# Binder mutations against a Pseudomonas FimD/PapC C-terminal domain-containing protein

Target sequence: MRAEFNTRIGVRALVTLLQPDGNPVPFGSSVERADGKGGSIVGDDGQVYLAGLPPTGDLAVRWGAGTRQACRARYQLPTNSGKTVSYVNAECQ

Starting binder sequence: RKFFLSLSAKELRAFLKEEAKKYKKLLKEKGLEVISDFEALEAVAFLLLAQFSSSSDMEKFIKKIKKAGGKEYKEIAKELEEFVKIRKSQ

Folding the sequences together gives this model.
Amino acid sequence: MRAEFNTRIGVRALVTLLQPDGNPVPFGSSVERADGKGGSIVGDDGQVYLAGLPPTGDLAVRWGAGTRQACRARYQLPTNSGKTVSYVNAECQ
Amino acid sequence: RKFFLSLSAKELRAFLKEEAKKYKKLLKEKGLEVISDFEALEAVAFLLLAQFSSSSDMEKFIKKIKKAGGKEYKEIAKELEEFVKIRKSQ
Repeated sequence: MRAEFNTRIGVRALVTLLQPDGNPVPFGSSVERADGKGGSIVGDDGQVYLAGLPPTGDLAVRWGAGTRQACRARYQLPTNSGKTVSYVNAECQ
Repeated sequence: RKFFLSLSAKELRAFLKEEAKKYKKLLKEKGLEVISDFEALEAVAFLLLAQFSSSSDMEKFIKKIKKAGGKEYKEIAKELEEFVKIRKSQ
């Protein structure tokens, strides 16, 4: 089998999305980058994997149709990482 | 729930492929941008790695992914190793 090993520009990150009360964003929530360059699905404990991230950005998160079933998170990757991978928390409100 | 550490390398390969298929389906169902098979496999592997609390278990998981074989799994293992190194330095 031939897989495409795309080199990604930007950082891969595991982002933990926490609501203001400290509870994680629900499993299965959709996440969209505000810059329109991709989406992802939240796994356990509010964790979402994202690739090709700029150093800072906004994420639109949704787990239902209502306004209380959505939140927005701003993330900031470590500036000195120089690495292709990061682990960060972001409050989603 | 780290049952997937008890899987053989062959069983883990099959499990990861199924999880990646489910992940791609879920993206489509939610109207999100569909990604390649490799990107889905990568995402699932990272999300599973994130469930471990110890670097020892993370390293066992990565070793099993390497053993699963194939170029894509070796590439993913390299990425996971890099992540573990960064977690240890933080």

All structures and outcomes here were computed by structure prediction, and none was measured.

## Candidate 1

Binder tyrosine 23 was mutated to methionine and leucine 27 to methionine. In helix 1, Tyr23 had hydrogen-bonded to target Ser40 and the Ile41 backbone, and Leu27 had packed against both residues. Predicted recognition of the target improved over the starting design, making this variant the incumbent. Met23 only grazed those residues, while Met27 rested on Ile41. The tyrosine's hydrogen bonds thus seemed dispensable, though the contacts did not explain the gain.

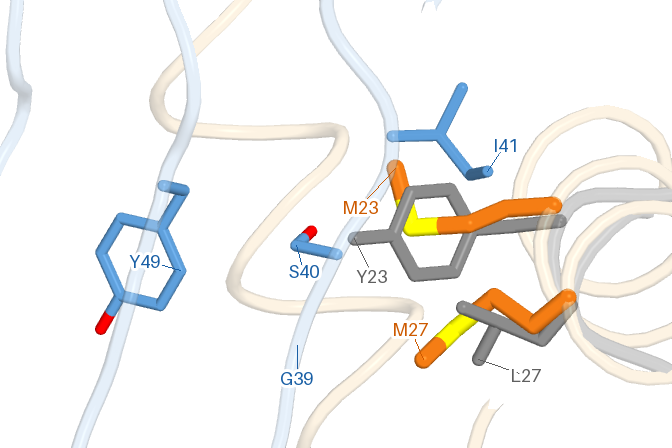
Tyrosine 23 and leucine 27 to methionine near target Ser40 and Ile41, with old side chains gray, new ones orange and target residues blue. The close-ups each come from a single predicted structure, whose polar contacts are dashed; the description keeps to bonds found in a majority of the models.

## Candidate 2

The mutations were leucine 26 to phenylalanine, phenylalanine 38 to tyrosine and glutamate 82 to alanine. These residues had respectively touched target Ile41, Phe5 and, marginally, Thr84. The binder was predicted to grip about as tightly as the incumbent, which was retained. Each replacement kept the same partner, suggesting some tolerance at these positions.

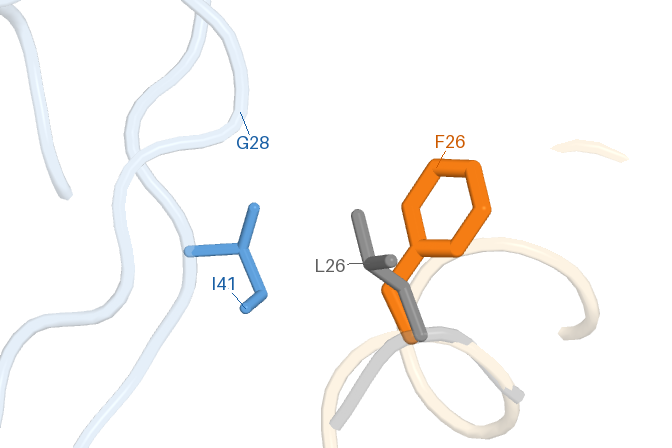
Leucine 26 to phenylalanine beside target Gly28 and Ile41.

## Candidate 3

Glutamate 33 was changed to proline, glutamate 79 to aspartate and isoleucine 86 to lysine. Glu33, in a loop, had lacked a steady contact; in helix 4, Glu79 had formed a salt bridge with target Arg12 and Ile86 had leaned on target Thr84. The candidate ranked above the incumbent in predicted binding and replaced it. Pro33 packed against target Glu32 and Gly38, Asp79 paired with target Arg8 and Arg12, and Lys86 hydrogen-bonded to Thr84. Any of these could have helped, as could removing a negative charge near target Glu32.

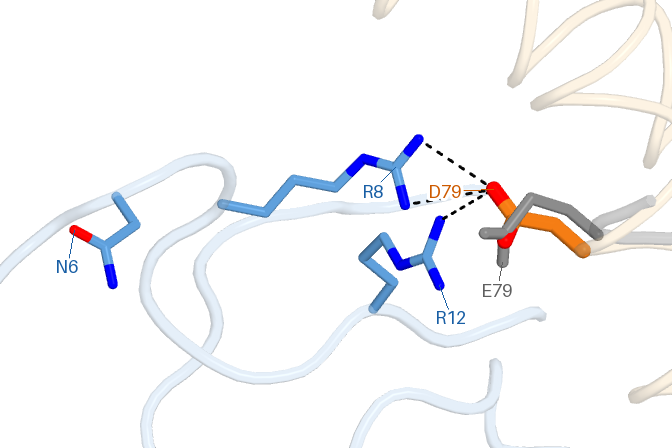
Glutamate 79 to aspartate with target Arg8 and Arg12.

## Candidate 4

Leucine 47 was mutated to asparagine and aspartate 79 to glutamate. Leu47, in helix 2, had covered target Gly43, Gln47 and Val48, and Asp79 had paired with target Arg8 and Arg12. Afterwards, the binder was predicted to bind far more loosely than the incumbent. Asn47 hydrogen-bonded to the backbone of target Tyr49, and Glu79 kept only Arg12. Burying a polar amide in place of leucine was plausibly costly, although the mutations were not separated.

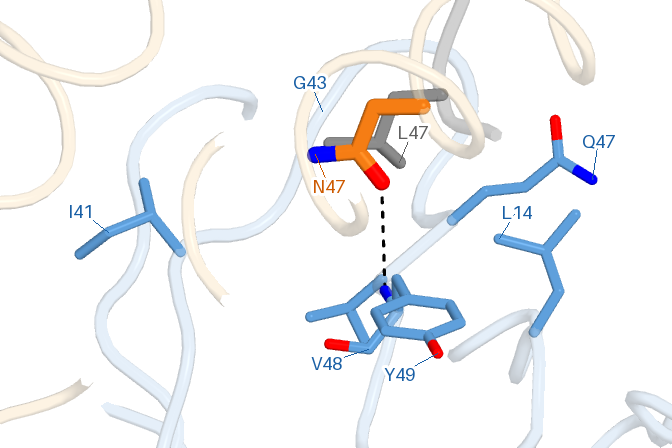
Leucine 47 to asparagine near target Gly43, Gln47, Val48 and Tyr49.

## Candidate 5

This candidate combined lysine 30 to leucine, leucine 32 to phenylalanine and glutamate 42 to alanine. Lys30 had lain against target Ser30 and Ile41, and Leu32 against target Ser30 and Glu32; Glu42 had formed a salt bridge with target Arg12 and a hydrogen bond with Tyr49. The outcome was a large predicted loss of binding. No reliable docking emerged, leaving the cause uncertain, but alanine could supply neither of the glutamate's polar interactions.

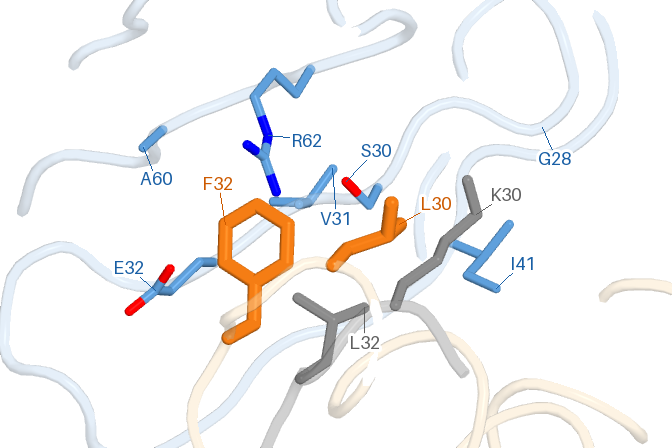
Lysine 30 to leucine and leucine 32 to phenylalanine near target Ser30, Glu32 and Ile41.

## Candidate 6

Methionine 27 was changed to glutamine and leucine 32 to histidine. In the incumbent, Met27 spanned target Gly39, Ser40 and Ile41, and Leu32 met target Ser30 and Glu32. Predicted recognition was much poorer than in the incumbent. Gln27 hydrogen-bonded to the Gly39 backbone and His32 to Ser30, while binder Pro33 lost target Glu32. The new bonds apparently did not compensate for lost nonpolar packing.

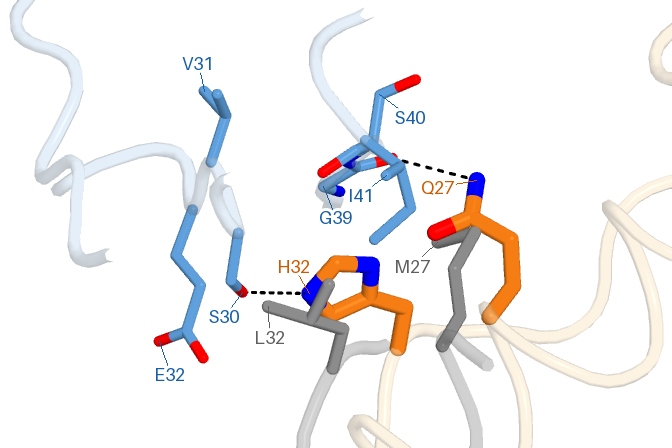
Methionine 27 to glutamine and leucine 32 to histidine near target Ser30, Glu32, Gly39 and Ile41.

## Candidate 7

The mutations were leucine 26 to glutamine, lysine 30 to asparagine and aspartate 79 to isoleucine. Leu26 and Lys30 had flanked target Ile41, and Asp79 had engaged target Arg8 and Arg12. The modelled grip was looser than the incumbent's. Gln26 and Asn30 hydrogen-bonded to the target's Gly28 backbone and Ser30, respectively, but position 30 left Ile41 and Ile79 merely packed against Arg12. Lost charge pairing or reduced coverage of Ile41 may have been responsible.

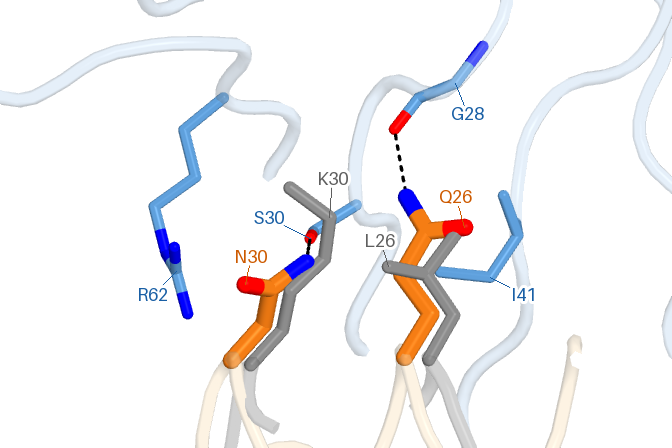
Leucine 26 to glutamine and lysine 30 to asparagine near target Gly28, Ser30 and Ile41.

## Candidate 8

Leucine 16 was mutated to isoleucine, glutamine 51 to leucine, isoleucine 65 to valine and lysine 86 to alanine. Gln51 and Lys86 had hydrogen-bonded to target Asp44 and Thr84, respectively; the others had no steady contact. The candidate ranked below the incumbent in predicted binding. Leu51 sat against Asp44 and Ala86 lost contact, probably leaving those polar groups less well satisfied.

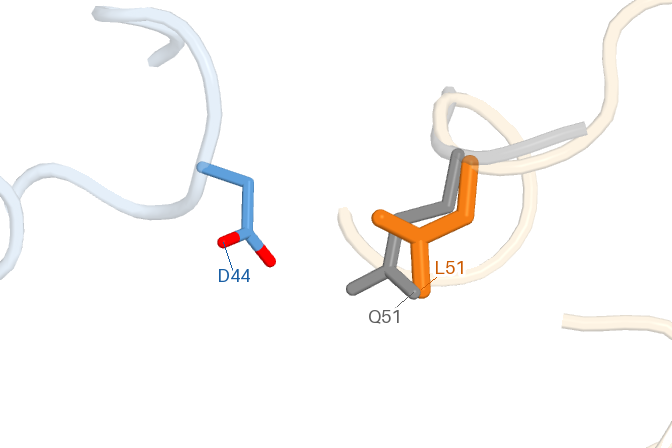
Glutamine 51 to leucine beside target Asp44.

## Candidate 9

Glutamate 42 was changed to aspartate and phenylalanine 83 to tryptophan. Glu42 had linked target Arg12 and Tyr49, and Phe83, in helix 4, had rested on target Val85 and Tyr87. The binder was then expected to bind far more loosely than the incumbent. Both replacements kept their partners and Trp83 added a hydrogen bond to the Val85 backbone, but binder Pro33 and Arg87 lost target Glu32 and Tyr87, respectively. The shorter acid or larger ring may have strained the fit.

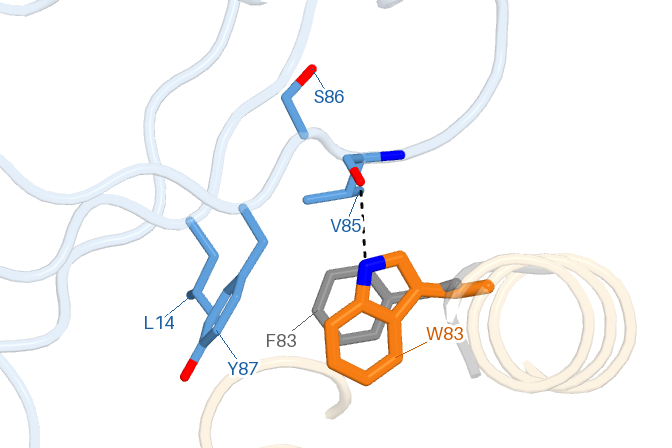
Phenylalanine 83 to tryptophan near target Val85 and Tyr87.

## Candidate 10

Methionine 27 was returned to leucine, alongside phenylalanine 46 to methionine. Met27 had covered target Gly39 through Ile41, and Phe46, in helix 2, had packed against target Tyr49 and Val85. The outcome was a large predicted loss of binding. Leu27 no longer reached Gly39, and binder Arg87 left target Tyr87. Met46 kept its partners, though a flexible chain may have fitted them less well than a flat ring.

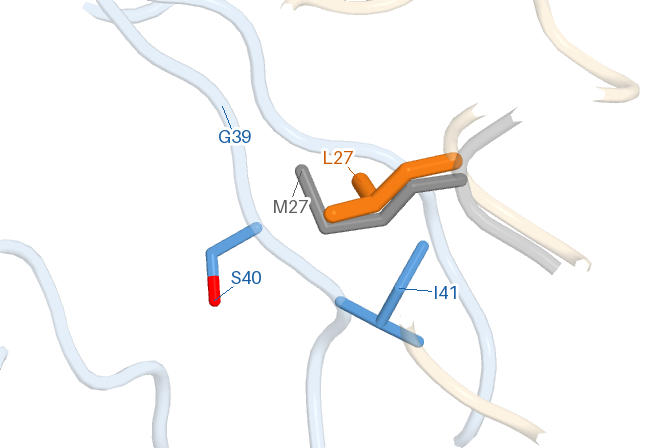
Methionine 27 to leucine beside target Gly39, Ser40 and Ile41.

## Candidate 11

This candidate combined leucine 32 to alanine, proline 33 to leucine, glutamate 39 to methionine and aspartate 79 to tyrosine. The loop pair had touched target Ser30, Glu32 and Gly38, Glu39 had met target Ala51, and Asp79 had paired with target Arg8 and Arg12. Predicted recognition was far poorer than in the incumbent. The binder could not be placed with confidence, possibly because loop packing and charge pairing were disturbed together.

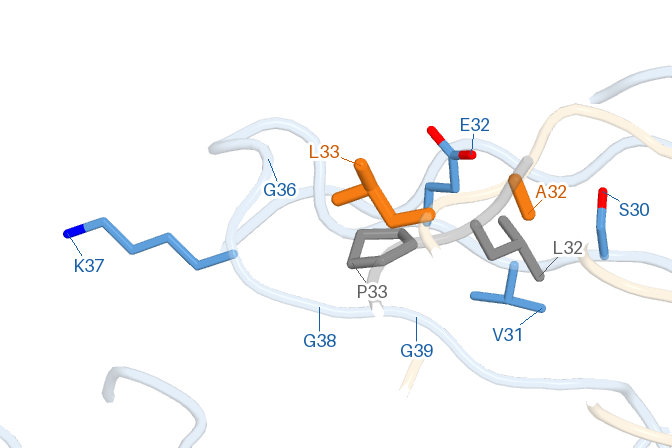
Leucine 32 to alanine and proline 33 to leucine near target Ser30, Glu32 and Gly38.

## Candidate 12

The mutations were arginine 1 to serine, glutamate 29 to lysine, glutamine 51 to arginine and phenylalanine 52 to leucine. Only Gln51 had made steady contact, hydrogen-bonding to target Asp44. The binder was predicted to grip more tightly than the incumbent and succeeded it. Arg51 formed a salt bridge with Asp44, and binder Phe83 regained target Leu14. Charge complementarity was the likeliest explanation, although the other mutations could have acted indirectly.

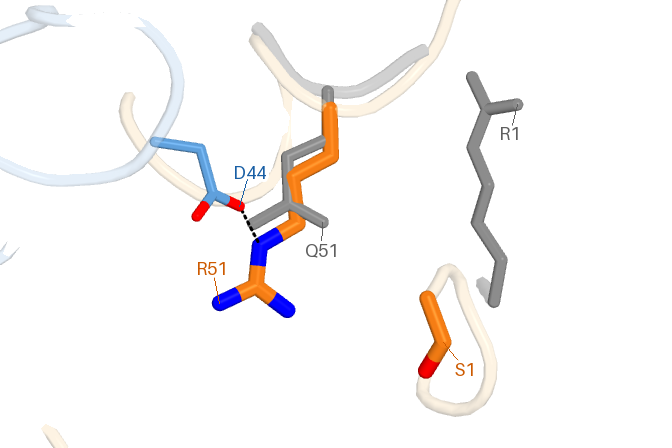
Glutamine 51 to arginine and arginine 1 to serine, shown with target Asp44.

## Candidate 13

Leucine 32 was mutated to lysine, phenylalanine 38 to glutamate, phenylalanine 46 to methionine and alanine 50 to tryptophan. Leu32 had touched target Ser30 and Glu32, Phe46 had met target Tyr49 and Val85, Ala50 had brushed target Leu14 and Gln47, and Phe38 lacked a steady partner. The candidate ranked far below the incumbent in predicted binding. No dependable complex was obtained; crowding by Trp50 was one possible cause among several.

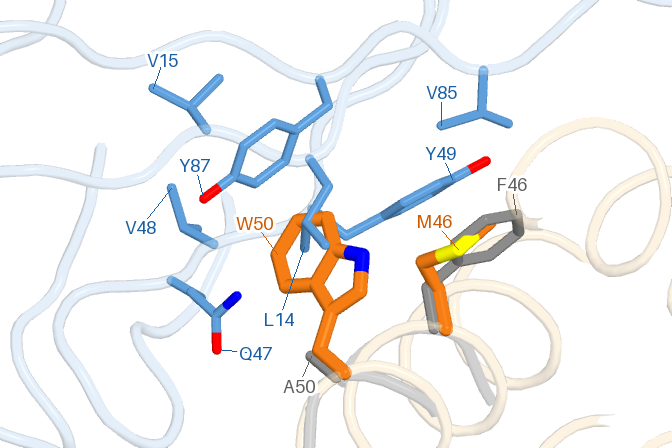
Alanine 50 to tryptophan and phenylalanine 46 to methionine, overlaid on the incumbent's pose near target Leu14, Gln47, Tyr49 and Val85.

## Candidate 14

Alanine 43 was changed to glutamate and phenylalanine 46 to tyrosine. Both had packed against target Tyr49, with Phe46 also reaching Val85. Afterwards, the binder was expected to bind more loosely than the incumbent. Those contacts persisted and Glu43 hydrogen-bonded to target Ser40, but binder Met27 lost Gly39 and Ser40, and Pro33 lost target Glu32. The added bulk and polarity may have displaced neighbouring packing.

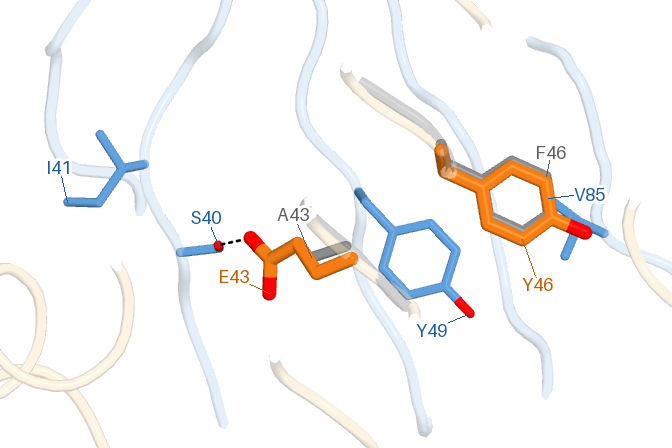
Alanine 43 to glutamate and phenylalanine 46 to tyrosine near target Ser40, Tyr49 and Val85.

## Candidate 15

The mutations were glutamate 82 to isoleucine and phenylalanine 83 to leucine. Glu82 had skimmed target Thr84, and Phe83 had contacted target Leu14, Val85 and Tyr87. The outcome was a predicted loss of binding. Yet Ile82 reached Val85, Leu83 kept the ring's partners and added target Ser86, and binder Lys86 gained hydrogen bonds. The contacts offered no clear explanation.

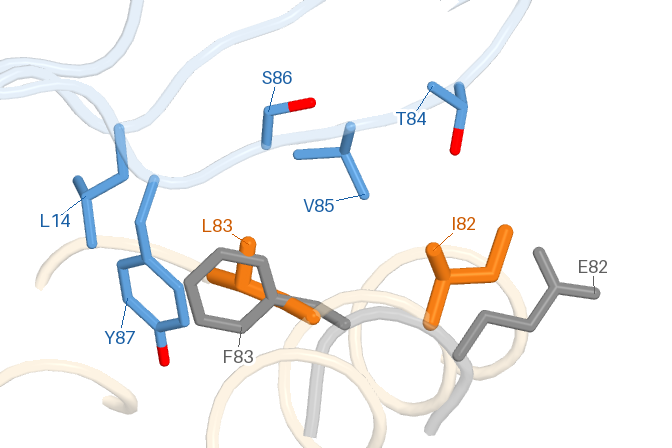
Glutamate 82 to isoleucine and phenylalanine 83 to leucine near target Leu14, Val85 and Tyr87.

## Candidate 16

Leucine 32 was mutated to phenylalanine, phenylalanine 38 to tyrosine and phenylalanine 46 to leucine. Leu32 had met target Ser30 and Glu32, Phe46 had met target Tyr49 and Val85, and Phe38 had no lasting contact. Predicted recognition was much poorer than in the incumbent, and no convincing binding mode was found. Because Tyr38 had been tolerated in candidate 2, altered side-chain shape at 32 or 46 seemed the likelier cause.

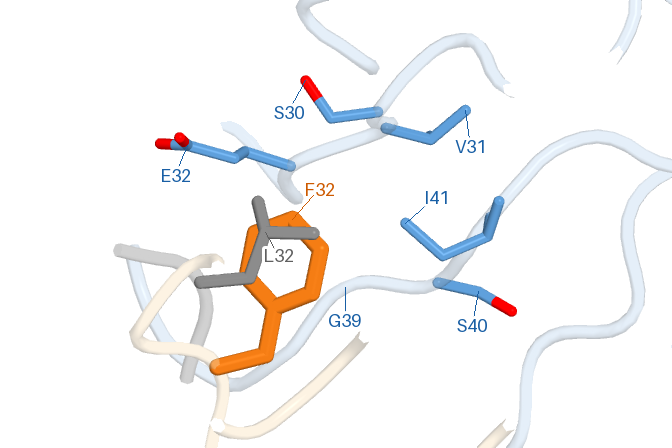
Leucine 32 to phenylalanine near target Ser30, Glu32 and Ser40.

## Candidate 17

This candidate combined leucine 32 to glutamine, leucine 47 to asparagine and arginine 51 to serine. Leu32 had packed against target Ser30 and Glu32, Leu47 against target Gly43, Gln47 and Val48, and Arg51 had paired with target Asp44. The modelled grip was far looser than the incumbent's. Gln32 hydrogen-bonded to the target backbone at Val31, and Asn47 at Ile41 and Tyr49, while Ser51 only touched Asp44. These bonds were apparently poor substitutes for nonpolar packing and a salt bridge.

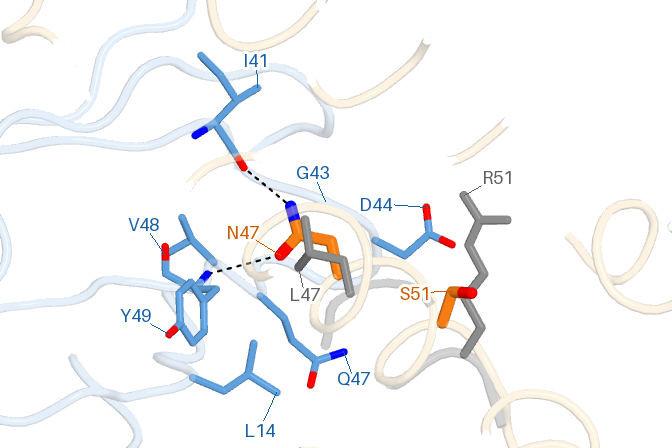
Leucine 47 to asparagine and arginine 51 to serine near target Ile41, Asp44, Val48 and Tyr49.

## Candidate 18

Leucine 32 was changed to tyrosine, lysine 86 to tyrosine and arginine 87 to leucine. Leu32 had touched target Ser30 and Glu32, Lys86 had hydrogen-bonded to target Thr84, and Arg87 had rested on target Tyr87. The candidate ranked far below the incumbent in predicted binding. The binder shifted: Tyr32 extended to target Gly38 through Ser40, Tyr86 met Tyr87 and Leu87 lost contact. Binder Met23 and Met27 both lost packing, suggesting that the larger rings had pushed helix 1 out of place.

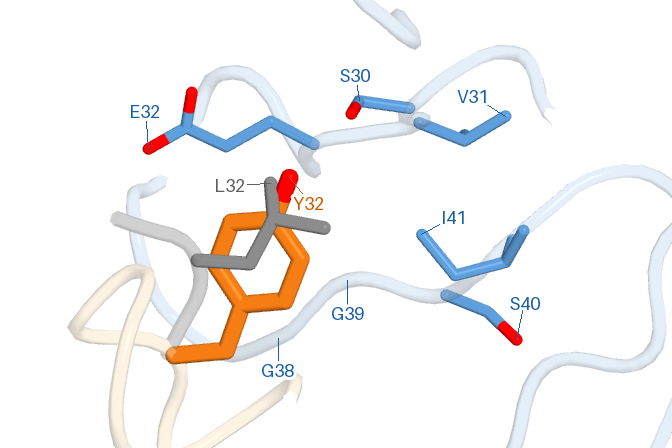
Leucine 32 to tyrosine near target Ser30, Glu32, Gly39 and Ser40.

## What the predictions favored

The best design was candidate 12, which also carried the mutations of candidates 1 and 3 and ranked far above the starting binder in predicted binding.

Final binder sequence: SKFFLSLSAKELRAFLKEEAKKMKKLMKKKGLPVISDFEALEAVAFLLLARLSSSSDMEKFIKKIKKAGGKEYKEIAKDLEEFVKKRKSQ

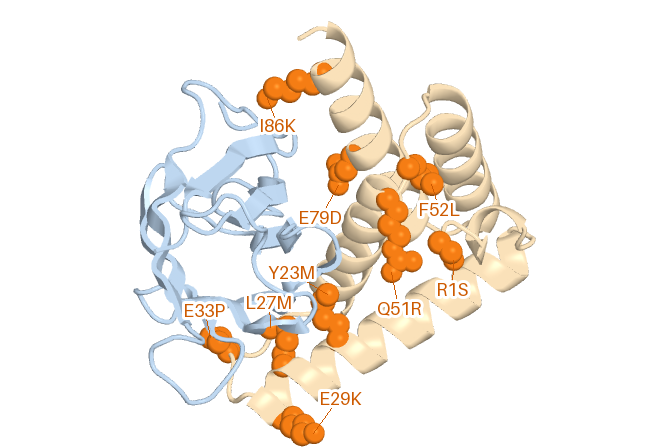
The final complex, with the target pale blue, the binder pale orange and side chains that differ from the start as orange spheres.

Because mutations always came in groups, preferences at single positions remained inferences. The predictions favored close, largely nonpolar packing across the target's strands. Binder Met23, Leu26, Met27 and Lys30 surrounded target Ile41, while Leu32 and Pro33 covered target Ser30, Glu32 and Gly38. Every candidate replacing Leu32 was predicted to bind far worse, whether the substitute was smaller, aromatic or polar. In helix 2, the predictions favored a small Ala43 and an aromatic Phe46 against target Tyr49, and an aliphatic Leu47 against target Val48. In helix 4, they favored phenylalanine at 83, over target Leu14, Val85 and Tyr87.

Around this packing, the predictions favored complementary polar side chains: binder Glu42 and Asp79 facing target Arg12, Arg51 facing target Asp44, and Lys86 reaching target Thr84. They disfavored removing those charges, trading nonpolar packing for hydrogen bonds at binder positions 27, 32 and 47, and adding bulk at 32, 43, 50 or 83.